# Side-chain swaps in a minibinder against an HTH LytTR-type domain-containing protein

The target is an HTH LytTR-type domain-containing protein from Prevotellaceae.

Target sequence: MEWLKITTNSEIIRIPTDEIIFIKGDGNYSDIFLANGKKENVISQLHDLMDKLTTLNYNPFYRVGKSLIINRNYVFKVNPGLQRIILSNSRLEKDILIKASKDALKKLKEKLETETEEELTLAKELITEKEGGNS

Starting binder, the initial baseline: HLTPAERELERFEETVAYRKRRRARIRALFARLEGRYERIMYRGRREGSLTPAEEEYARVAEELFAKFGEGAEEAWARQAREDEERLRRLRQ

Structure prediction before any mutation:
């Protein structure tokens, strides 16, 4: 289990990354939306949070436009034409609808599709890989 | 110029680094596939069926999970202990 750690002058916050649905930036603050339905407001800019998230062993988080970080594991649908993302999975009581620009969502969709192809390619290679002296 | 002993240490250090990177890459891929697999299965339950692309992804993911599951982690832990022992001997 990996953690997002945020240390401010007034508090230390540790959040399991698999509980983070998305993060919305608001100037010097960010709102972290959690699977339990709660929101954590933190004194941290979105780019600082993204920098921390990129150090994870497994990083499913993506910048979407200027104001959003989205957890790929909650993405149910991406519709650039309707300018919306639907976030959902079995832990959520209700779907979460988020609006974002058409261009930002086209970039997200392309990135997710590229990653899917890369994942399949690498997985197939590892599955068929013969055991050498290295393992 | 490295001595033969120094060259052996350097080669083994490179081998250990390669092994660590490979394990990290496989763990990262495993986690990525688990996340998307869970989403695909959730979508299938909700929508009543999977698309052919989703079915292929799920099948490949299941094969990867079977190959690199708990047994692989145990083998990697044994290898890591052996590697650390050999490094200690080579560095003395």
């Amino acid at each position: 289990m990996e953690w997002l750690k945020i240390t401010t002058n007034s508090e230390i916050i540790r959040i399991p990354t698999d509980e983070i649905i998305f993060i919305k930036g608001d100037g010097n603050y960010s709102d972290i939306f959690l699977a339990n339905g709660k929101k954590e407001n933190v004194i941290s800019q979105l780019h600082d949070l993204m920098d921390k998230l990129t150090t994870l062993n497994y990083n499913p988080f993506y910048r979407v436009g200027k104001s959003l970080i989205i957890n790929r594991n909650y993405v149910f649908k991406v519709n650039p034409g309707l300018q919306r993302i639907i976030l959902s999975n079995s832990r959520l009581e209700k779907d979460i609808l988020i609006k974002a620009s058409k261009d930002a969502l086209k970039k997200l969709k392309e990135k997710l599709e590229t990653e899917t192809e890369e994942e399949l390619t690498l997985a197939k290679e590892l599955i068929t890989e013969k055991e050498g002296g290295n393992s | 110029h490295l001595t033969p002993a120094e060259r052996e240490l350097e080669r083994f250090e490179e081998t250990v680094a390669y092994r660590k990177r490979r394990r990290a890459r496989i763990r990262a891929l495993f986690a990525r596939l688990e996340g998307r697999y869970e989403r695909i299965m959730y979508r299938g339950r909700r929508e009543g069926s999977l698309t052919p692309a989703e079915e292929e992804y799920a099948r490949v993911a299941e094969e990867l999970f079977a190959k690199f599951g708990e047994g692989a982690e145990e083998a990697w832990a044994r290898q890591a202990r052996e590697d650390e022992e050999r490094l200690r001997r080579l560095r003395q």

All structures and binding changes are computed predictions, not measurements.

## 1. p.Arg19Lys + p.Tyr42Arg

Swapping in p.Arg19Lys + p.Tyr42Arg gives a weaker predicted binder. In binder helix 1, Tyr42 lies against target Phe76, Ser88, Asn89 and Ser90 and hydrogen-bonds to Ser88; Arg42 keeps only Asn89 and Ser90. Binder position 19 merely grazes the target beforehand, so the missing aromatic side chain is the likelier cause, although neither swap is isolated.

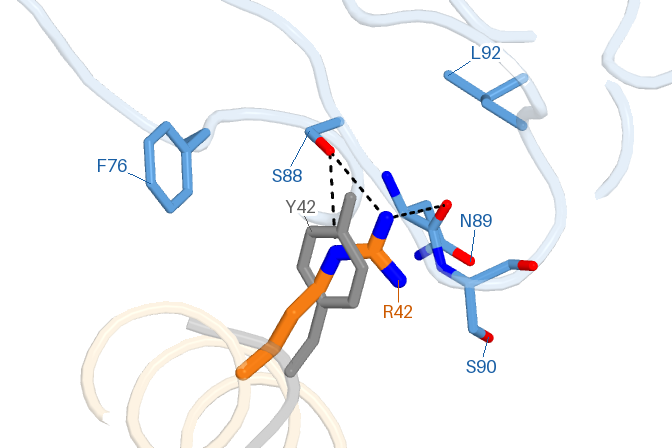
Binder p.Tyr42Arg, with the old side chain gray and the new one orange, beside target Phe76, Ser88, Asn89 and Ser90 in blue. These views use one predicted model apiece and draw its polar contacts as dashes; the description keeps to bonds found in a majority of the models.

## 2. p.Arg22Asn

With p.Arg22Asn, the binder is predicted to hold the target about as firmly as the baseline does. The short, neutral asparagine gives up a salt bridge from helix 1 to target Glu129. Shifts elsewhere may compensate, including a new hydrogen bond from binder Arg36 to the backbone of target Leu112. Arg22 stays in the binder.

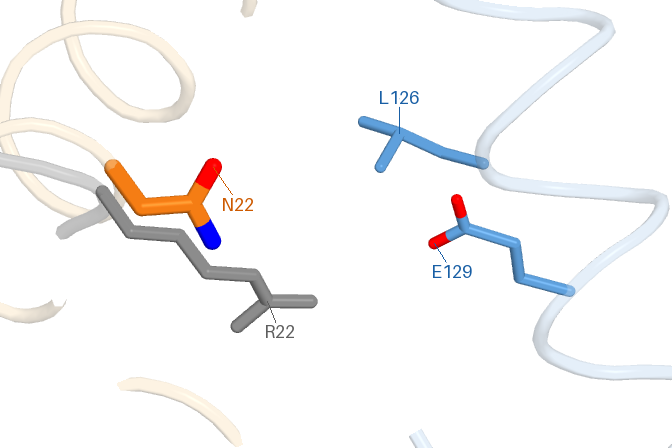
Binder p.Arg22Asn with target Leu126 and Glu129.

## 3. p.Tyr57Phe

In binder helix 2, p.Tyr57Phe is predicted to disfavor binding. The ring still rests on target Thr116 and Leu120, but without its hydroxyl it cannot hydrogen-bond to target Glu119. Because the packing survives, this bond probably explains the advantage of tyrosine, which is retained.

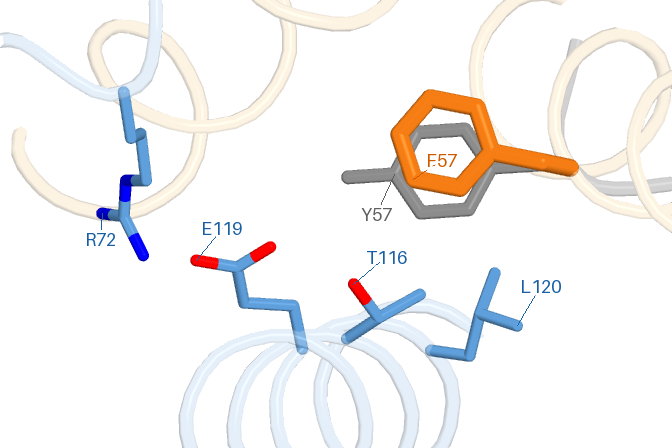
Binder p.Tyr57Phe with target Thr116, Glu119 and Leu120.

## 4. p.Leu29Phe + p.Gln79Arg

For the p.Leu29Phe + p.Gln79Arg design, computed binding is weaker than the baseline's. Binder Leu29 sits against target Glu119, Leu122 and Ala123. Phenylalanine also reaches target Leu126, but binder Arg32 and Leu33 lose their contacts with target Glu119, including a salt bridge. The ring may be displacing its neighbors. Position 79, in binder helix 3, has little contact in either form, though its contribution cannot be separated.

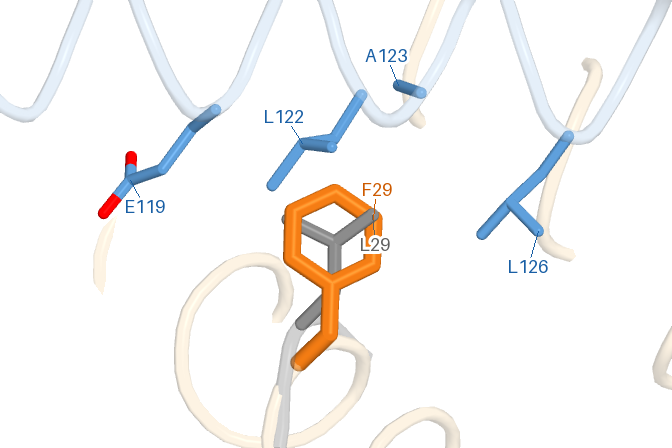
Binder p.Leu29Phe with target Glu119, Leu122, Ala123 and Leu126.

## 5. p.Leu29Ile + p.Leu64Phe

The prediction flags p.Leu29Ile + p.Leu64Phe as possibly neutral for affinity. Binder Ile29 trades target Glu119 for Leu126, while binder Phe64 keeps target Ala123 and Ile127 and also reaches Leu126. The hydrophobic face of this target helix appears to accept the pair without rewarding it, and neither swap is kept.

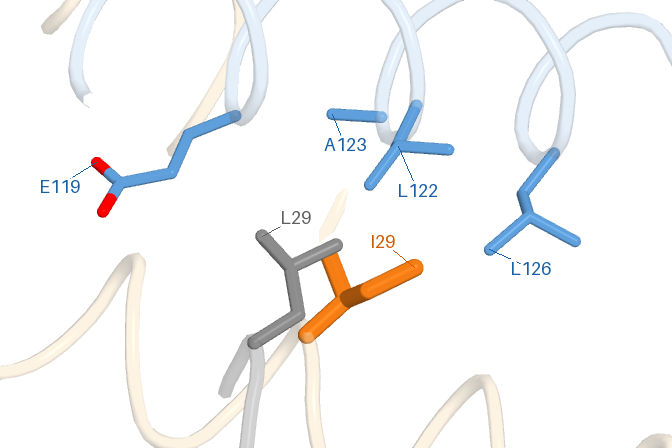
Binder p.Leu29Ile with target Glu119, Leu122, Ala123 and Leu126.

## 6. p.Val60Leu

Modelling suggests that p.Val60Leu hinders recognition of the target. In binder helix 2, Val60 fits against target Leu120 and Lys124, whereas leucine, despite being longer, keeps only Lys124. Binder Leu33 also loses contact with target Glu119. The compact, beta-branched valine seems to fit this space better and remains.

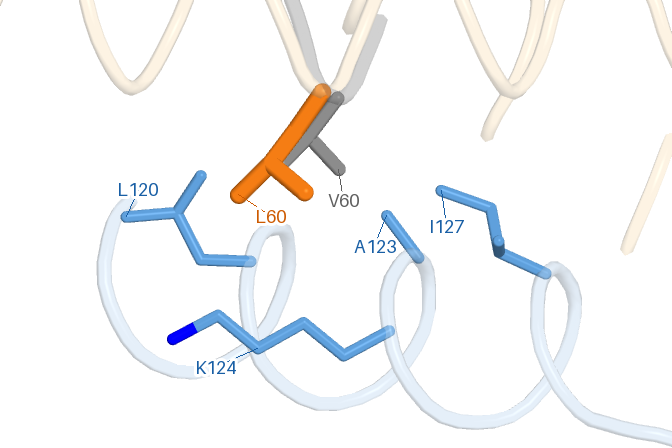
Binder p.Val60Leu with target Leu120, Ala123, Lys124 and Ile127.

## 7. p.Glu63Ile

Swapping in p.Glu63Ile leaves predicted binding about level with the baseline. Both side chains lean from binder helix 2 onto target Ile127. A hydrophobic partner might seem a better match for that residue, but it adds no new contact and is not adopted.

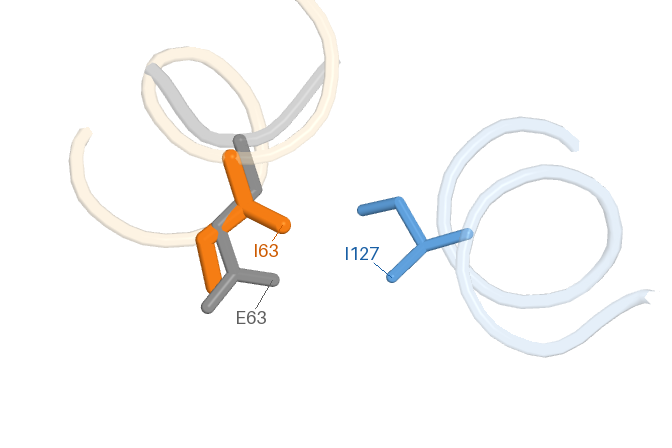
Binder p.Glu63Ile with target Ile127.

## 8. p.Ala31Pro

With p.Ala31Pro, the binder is predicted to hold the target more firmly, and this design becomes the baseline. Alanine only brushes target Tyr58, while proline settles against it. Earlier in helix 1, binder Tyr18 gains contact with target Glu131, Arg22 bonds to the backbone of target Leu126, and Arg25 forms a salt bridge with target Glu125. Binder Lys67 loses some of its contacts. Proline usually disrupts helices, but here it may adjust helix 1 to follow the target more closely.

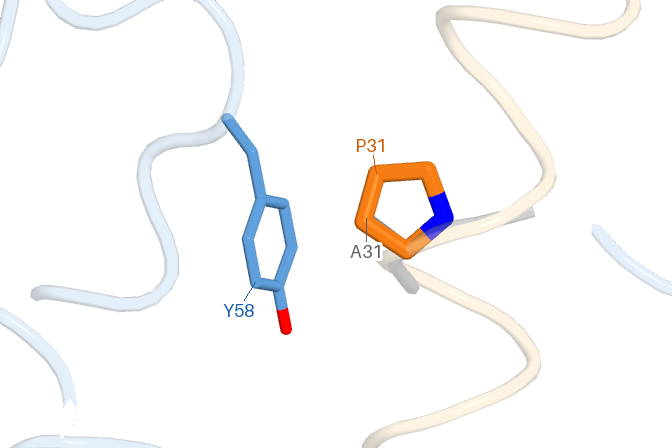
Binder p.Ala31Pro with target Tyr58.

## 9. p.Glu56His

Within binder helix 2, p.Glu56His has a roughly neutral influence on predicted binding. Histidine replaces the salt bridge to target Lys124 with a hydrogen bond and rests against target Leu120 and Lys124, while binder Val60 loses target Ala123. These changes appear to cancel, and the baseline keeps glutamate.

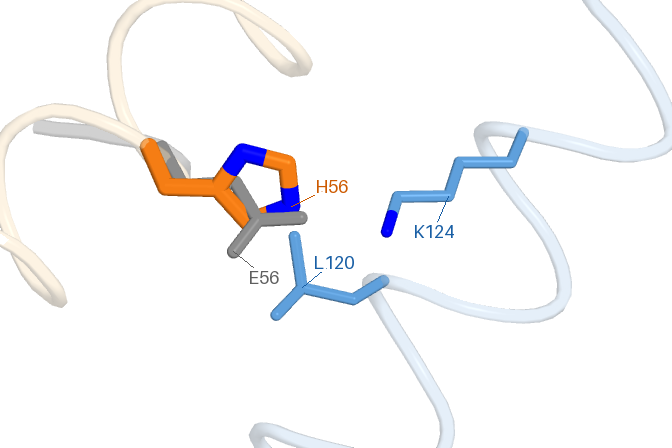
Binder p.Glu56His with target Leu120 and Lys124.

## 10. p.Arg32Lys + p.Phe68Met

For the p.Arg32Lys + p.Phe68Met design, computed binding is on par with the baseline's. Binder Lys32 still touches target Tyr58 and Glu119; it loses the Glu119 salt bridge and a backbone hydrogen bond with target Arg72, but also escapes that arginine's like charge. Binder Met68 only skims target Leu126, which phenylalanine contacts steadily. A new salt bridge from binder Glu47 to target Lys77 may help offset the losses. Neither swap is kept.

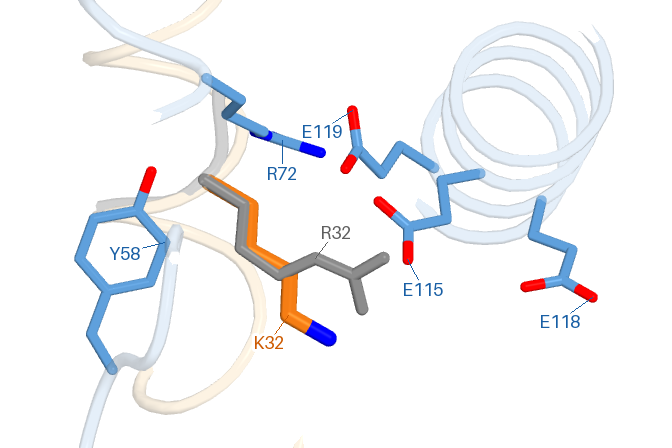
Binder p.Arg32Lys with target Tyr58, Arg72 and Glu119.

## 11. p.Leu29Phe

The prediction flags p.Leu29Phe alone for a possible affinity loss, and the baseline stands. As in design 4, the ring adds target Leu126 while binder Arg32 stops packing against target Glu119. Here Arg32 also loses its backbone bond with target Arg72, and binder Arg25 leaves target Leu126. This swap is thus unfavorable by itself, plausibly because its bulk disturbs neighboring contacts.

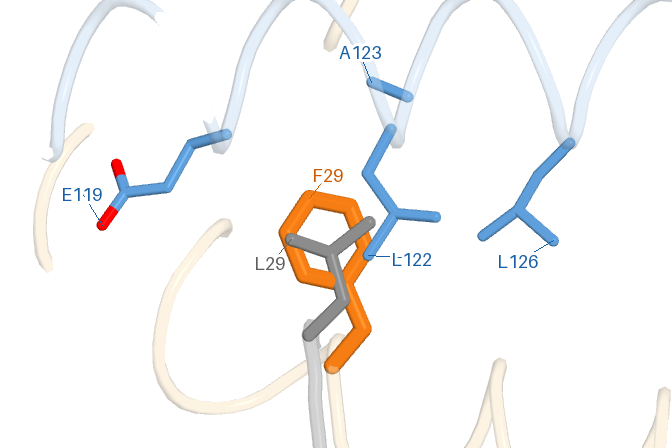
Binder p.Leu29Phe with target Glu119, Leu122, Ala123 and Leu126.

## 12. p.Arg19Lys + p.Tyr42Arg

Modelling suggests that p.Arg19Lys + p.Tyr42Arg hinders recognition on the Pro31 baseline too. Binder Lys19 now reaches target Glu131, but binder Arg42 again forfeits target Phe76 and Ser88. A flexible, charged side chain seems a poor substitute for a ring that both packs and hydrogen-bonds, though the swaps remain unseparated. Both are dropped.

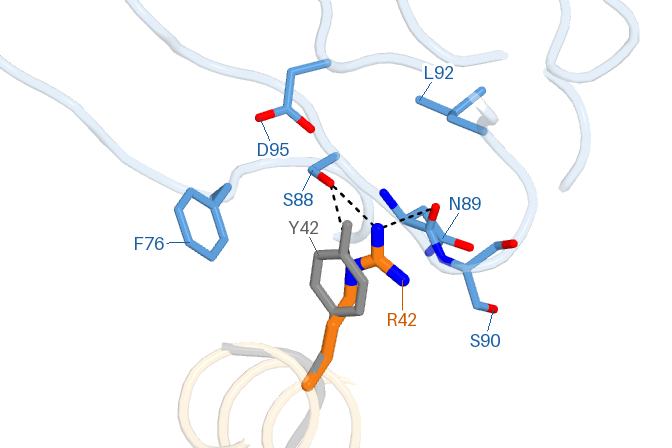
Binder p.Tyr42Arg with target Phe76, Ser88, Asn89 and Ser90.

## 13. p.Tyr18Asn + p.Pro31Tyr

Swapping in p.Tyr18Asn + p.Pro31Tyr gives a weaker predicted binder. Binder Tyr18 lies along target Glu129, Glu131 and Gly132, hydrogen-bonding to Glu129 and the Lys130 backbone; asparagine makes no lasting contact. Binder Tyr31 loses target Tyr58, and the contacts that binder Arg22 and Arg25 gain in design 8 disappear. Either swap could be responsible, and neither is kept.

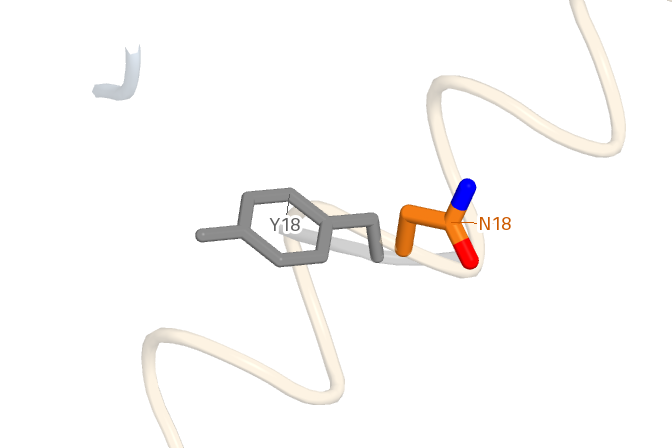
Binder p.Tyr18Asn, with the old binder overlaid on the new pose and no target residue near enough to draw.

## 14. p.Phe12Leu + p.Ile26Val

With p.Phe12Leu + p.Ile26Val, the binder is expected to hold the target about as firmly as before. Binder position 12 has no stable target contact in either form, and Val26 still reaches target Leu126. A slightly smaller branched side chain apparently suffices there. The baseline is unchanged.

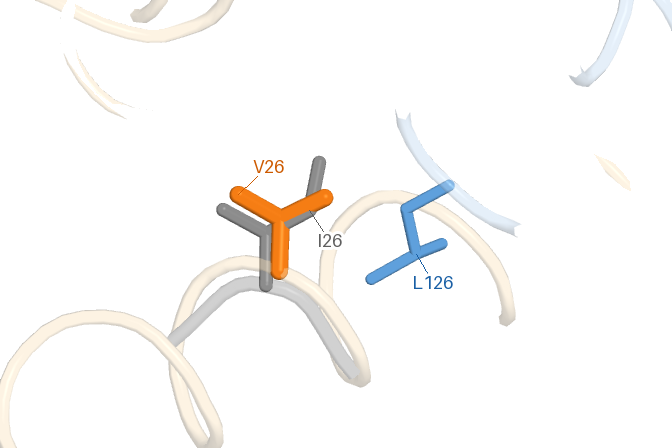
Binder p.Ile26Val with target Leu126.

## 15. p.Thr15Tyr

Early in binder helix 1, p.Thr15Tyr has little influence on predicted binding and is not retained. Threonine grazes target Gly132, whereas tyrosine covers Gly132 and Gly133 and hydrogen-bonds to their backbone. Binder Tyr18 meanwhile loses target Glu131. Extra contacts this far along a probably flexible tail may be worth little.

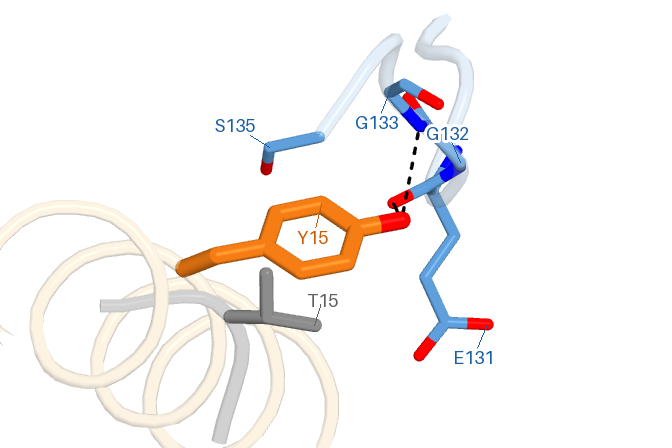
Binder p.Thr15Tyr with target Glu131, Gly132 and Gly133.

## 16. p.Tyr18Phe + p.Arg43Lys

For the p.Tyr18Phe + p.Arg43Lys design, computed binding is stronger than the baseline's, and both swaps are carried forward. Binder Phe18 gives up tyrosine's hydrogen bonds but lies along target Glu129, Gly132 and Gly133. Binder Lys43 stays on target Phe76, and Glu47, one helical turn away, gains Phe76 and a salt bridge to target Lys77. The smaller lysine may make room for that glutamate, but neither swap can be credited alone.

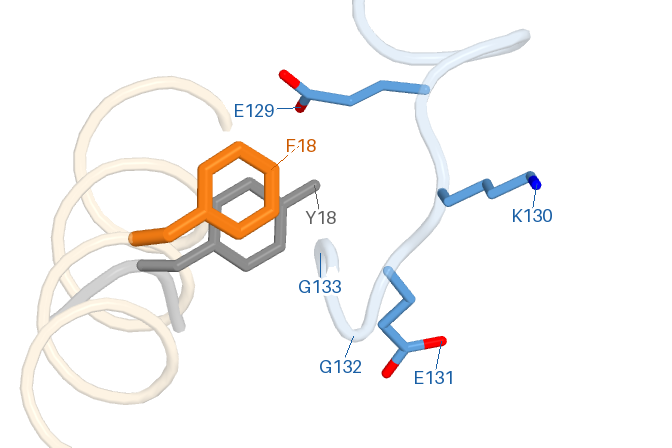
Binder p.Tyr18Phe with target Glu129 through Gly133.

## 17. p.Arg45Tyr

The prediction flags p.Arg45Tyr for a possible affinity loss, so arginine stays. Late in binder helix 1, Arg45 only just reaches target Ser90, and tyrosine has no consistent partner. Binder Arg39 gains contact with target Val75. These small changes do not explain the result.

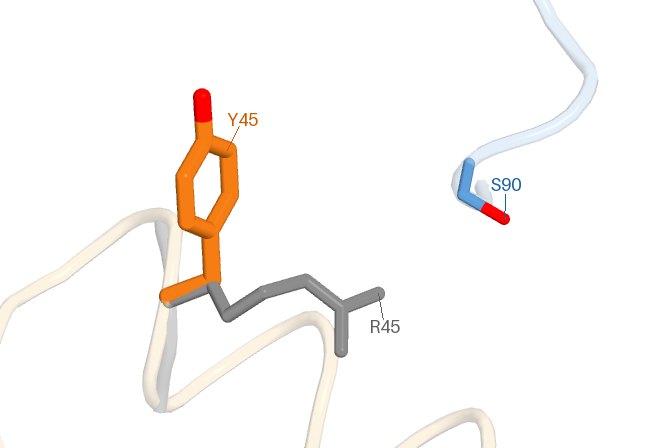
Binder p.Arg45Tyr with target Ser90.

## 18. p.Arg39Met

Modelling suggests that p.Arg39Met enhances recognition of the target, and it joins the baseline. In binder helix 1, Arg39 contacts target Asn73, whereas methionine lies across target Tyr74, Val75 and Phe76. A flexible, uncharged side chain probably suits this largely nonpolar patch because it can pack without burying a charge. Binder Phe18 also gains target Glu131.

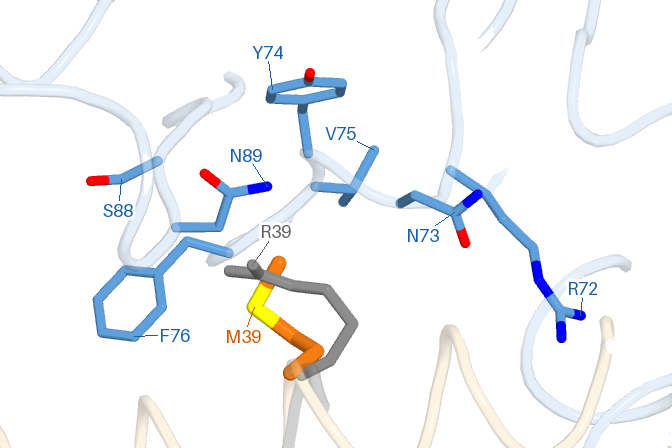
Binder p.Arg39Met with target Asn73, Tyr74, Val75 and Phe76.

## 19. p.Phe12His + p.Arg59Glu

Swapping in p.Phe12His + p.Arg59Glu leaves predicted binding much like the baseline's. Neither binder position, in helices 1 and 2 respectively, engages the target before or after, which may be why even a charge reversal is tolerated. Binder Arg46 gains a hydrogen bond to target Ser88 without evident benefit. Neither swap is kept.

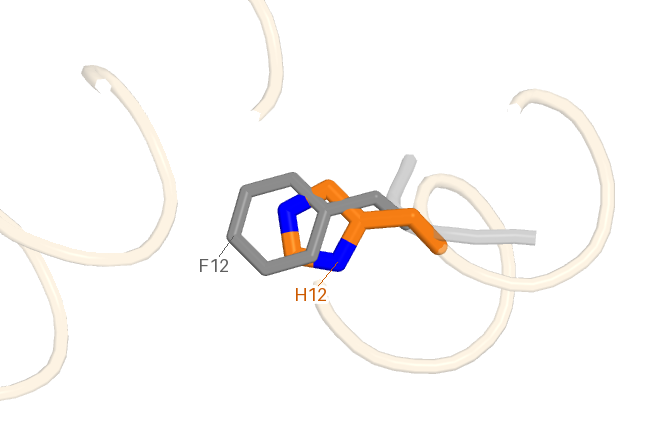
Binder p.Phe12His, with no target residue near enough to draw.

## The resulting design and what the target favors

Design 18 is the best overall, carrying p.Tyr18Phe + p.Ala31Pro + p.Arg39Met + p.Arg43Lys. Its predicted binding is far better than that of the starting binder, and its interface is modelled with confidence.

Final sequence: HLTPAERELERFEETVAFRKRRRARIRALFPRLEGRYEMIMYKGRREGSLTPAEEEYARVAEELFAKFGEGAEEAWARQAREDEERLRRLRQ

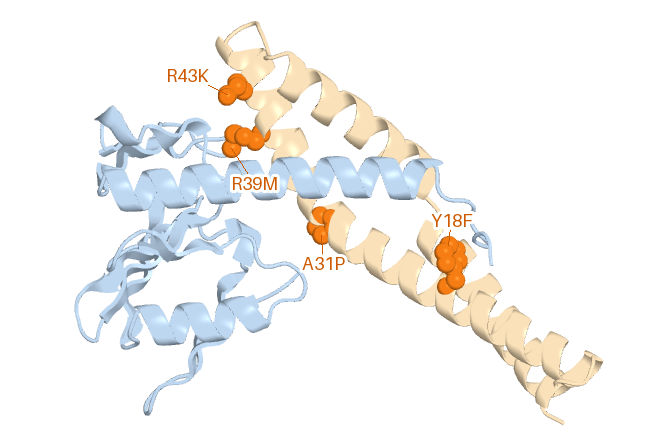
The final complex, with the target pale blue, the binder pale orange and the side chains that differ from the start as orange spheres.

Around target Phe76, the predictions favor nonpolar packing bordered by polar bonds. The binder supplies methionine at 39 and tyrosine at 42, with Lys43 alongside, while its Arg46 and Glu47 pair with target Asp95 and Lys77.

Along the target helix from Thr116 to Ile127, they favor fit over bulk: an aliphatic residue at binder position 29, valine at 60, and tyrosine at 57, whose hydroxyl joins binder Arg32 and Arg36 in engaging target Glu119. They also favor binder Pro31 against target Tyr58 and, on the evidence of paired swaps only, an aromatic ring at binder position 18 against the target's tail.

The predictions argue against binder Phe29, Phe57, Leu60 and Tyr45, and against the pairs Lys19 with Arg42 and Asn18 with Tyr31. More hydrophobicity at binder position 63 or a larger side chain at 15 brings no expected gain, and any added contact is best weighed against what its neighbors lose.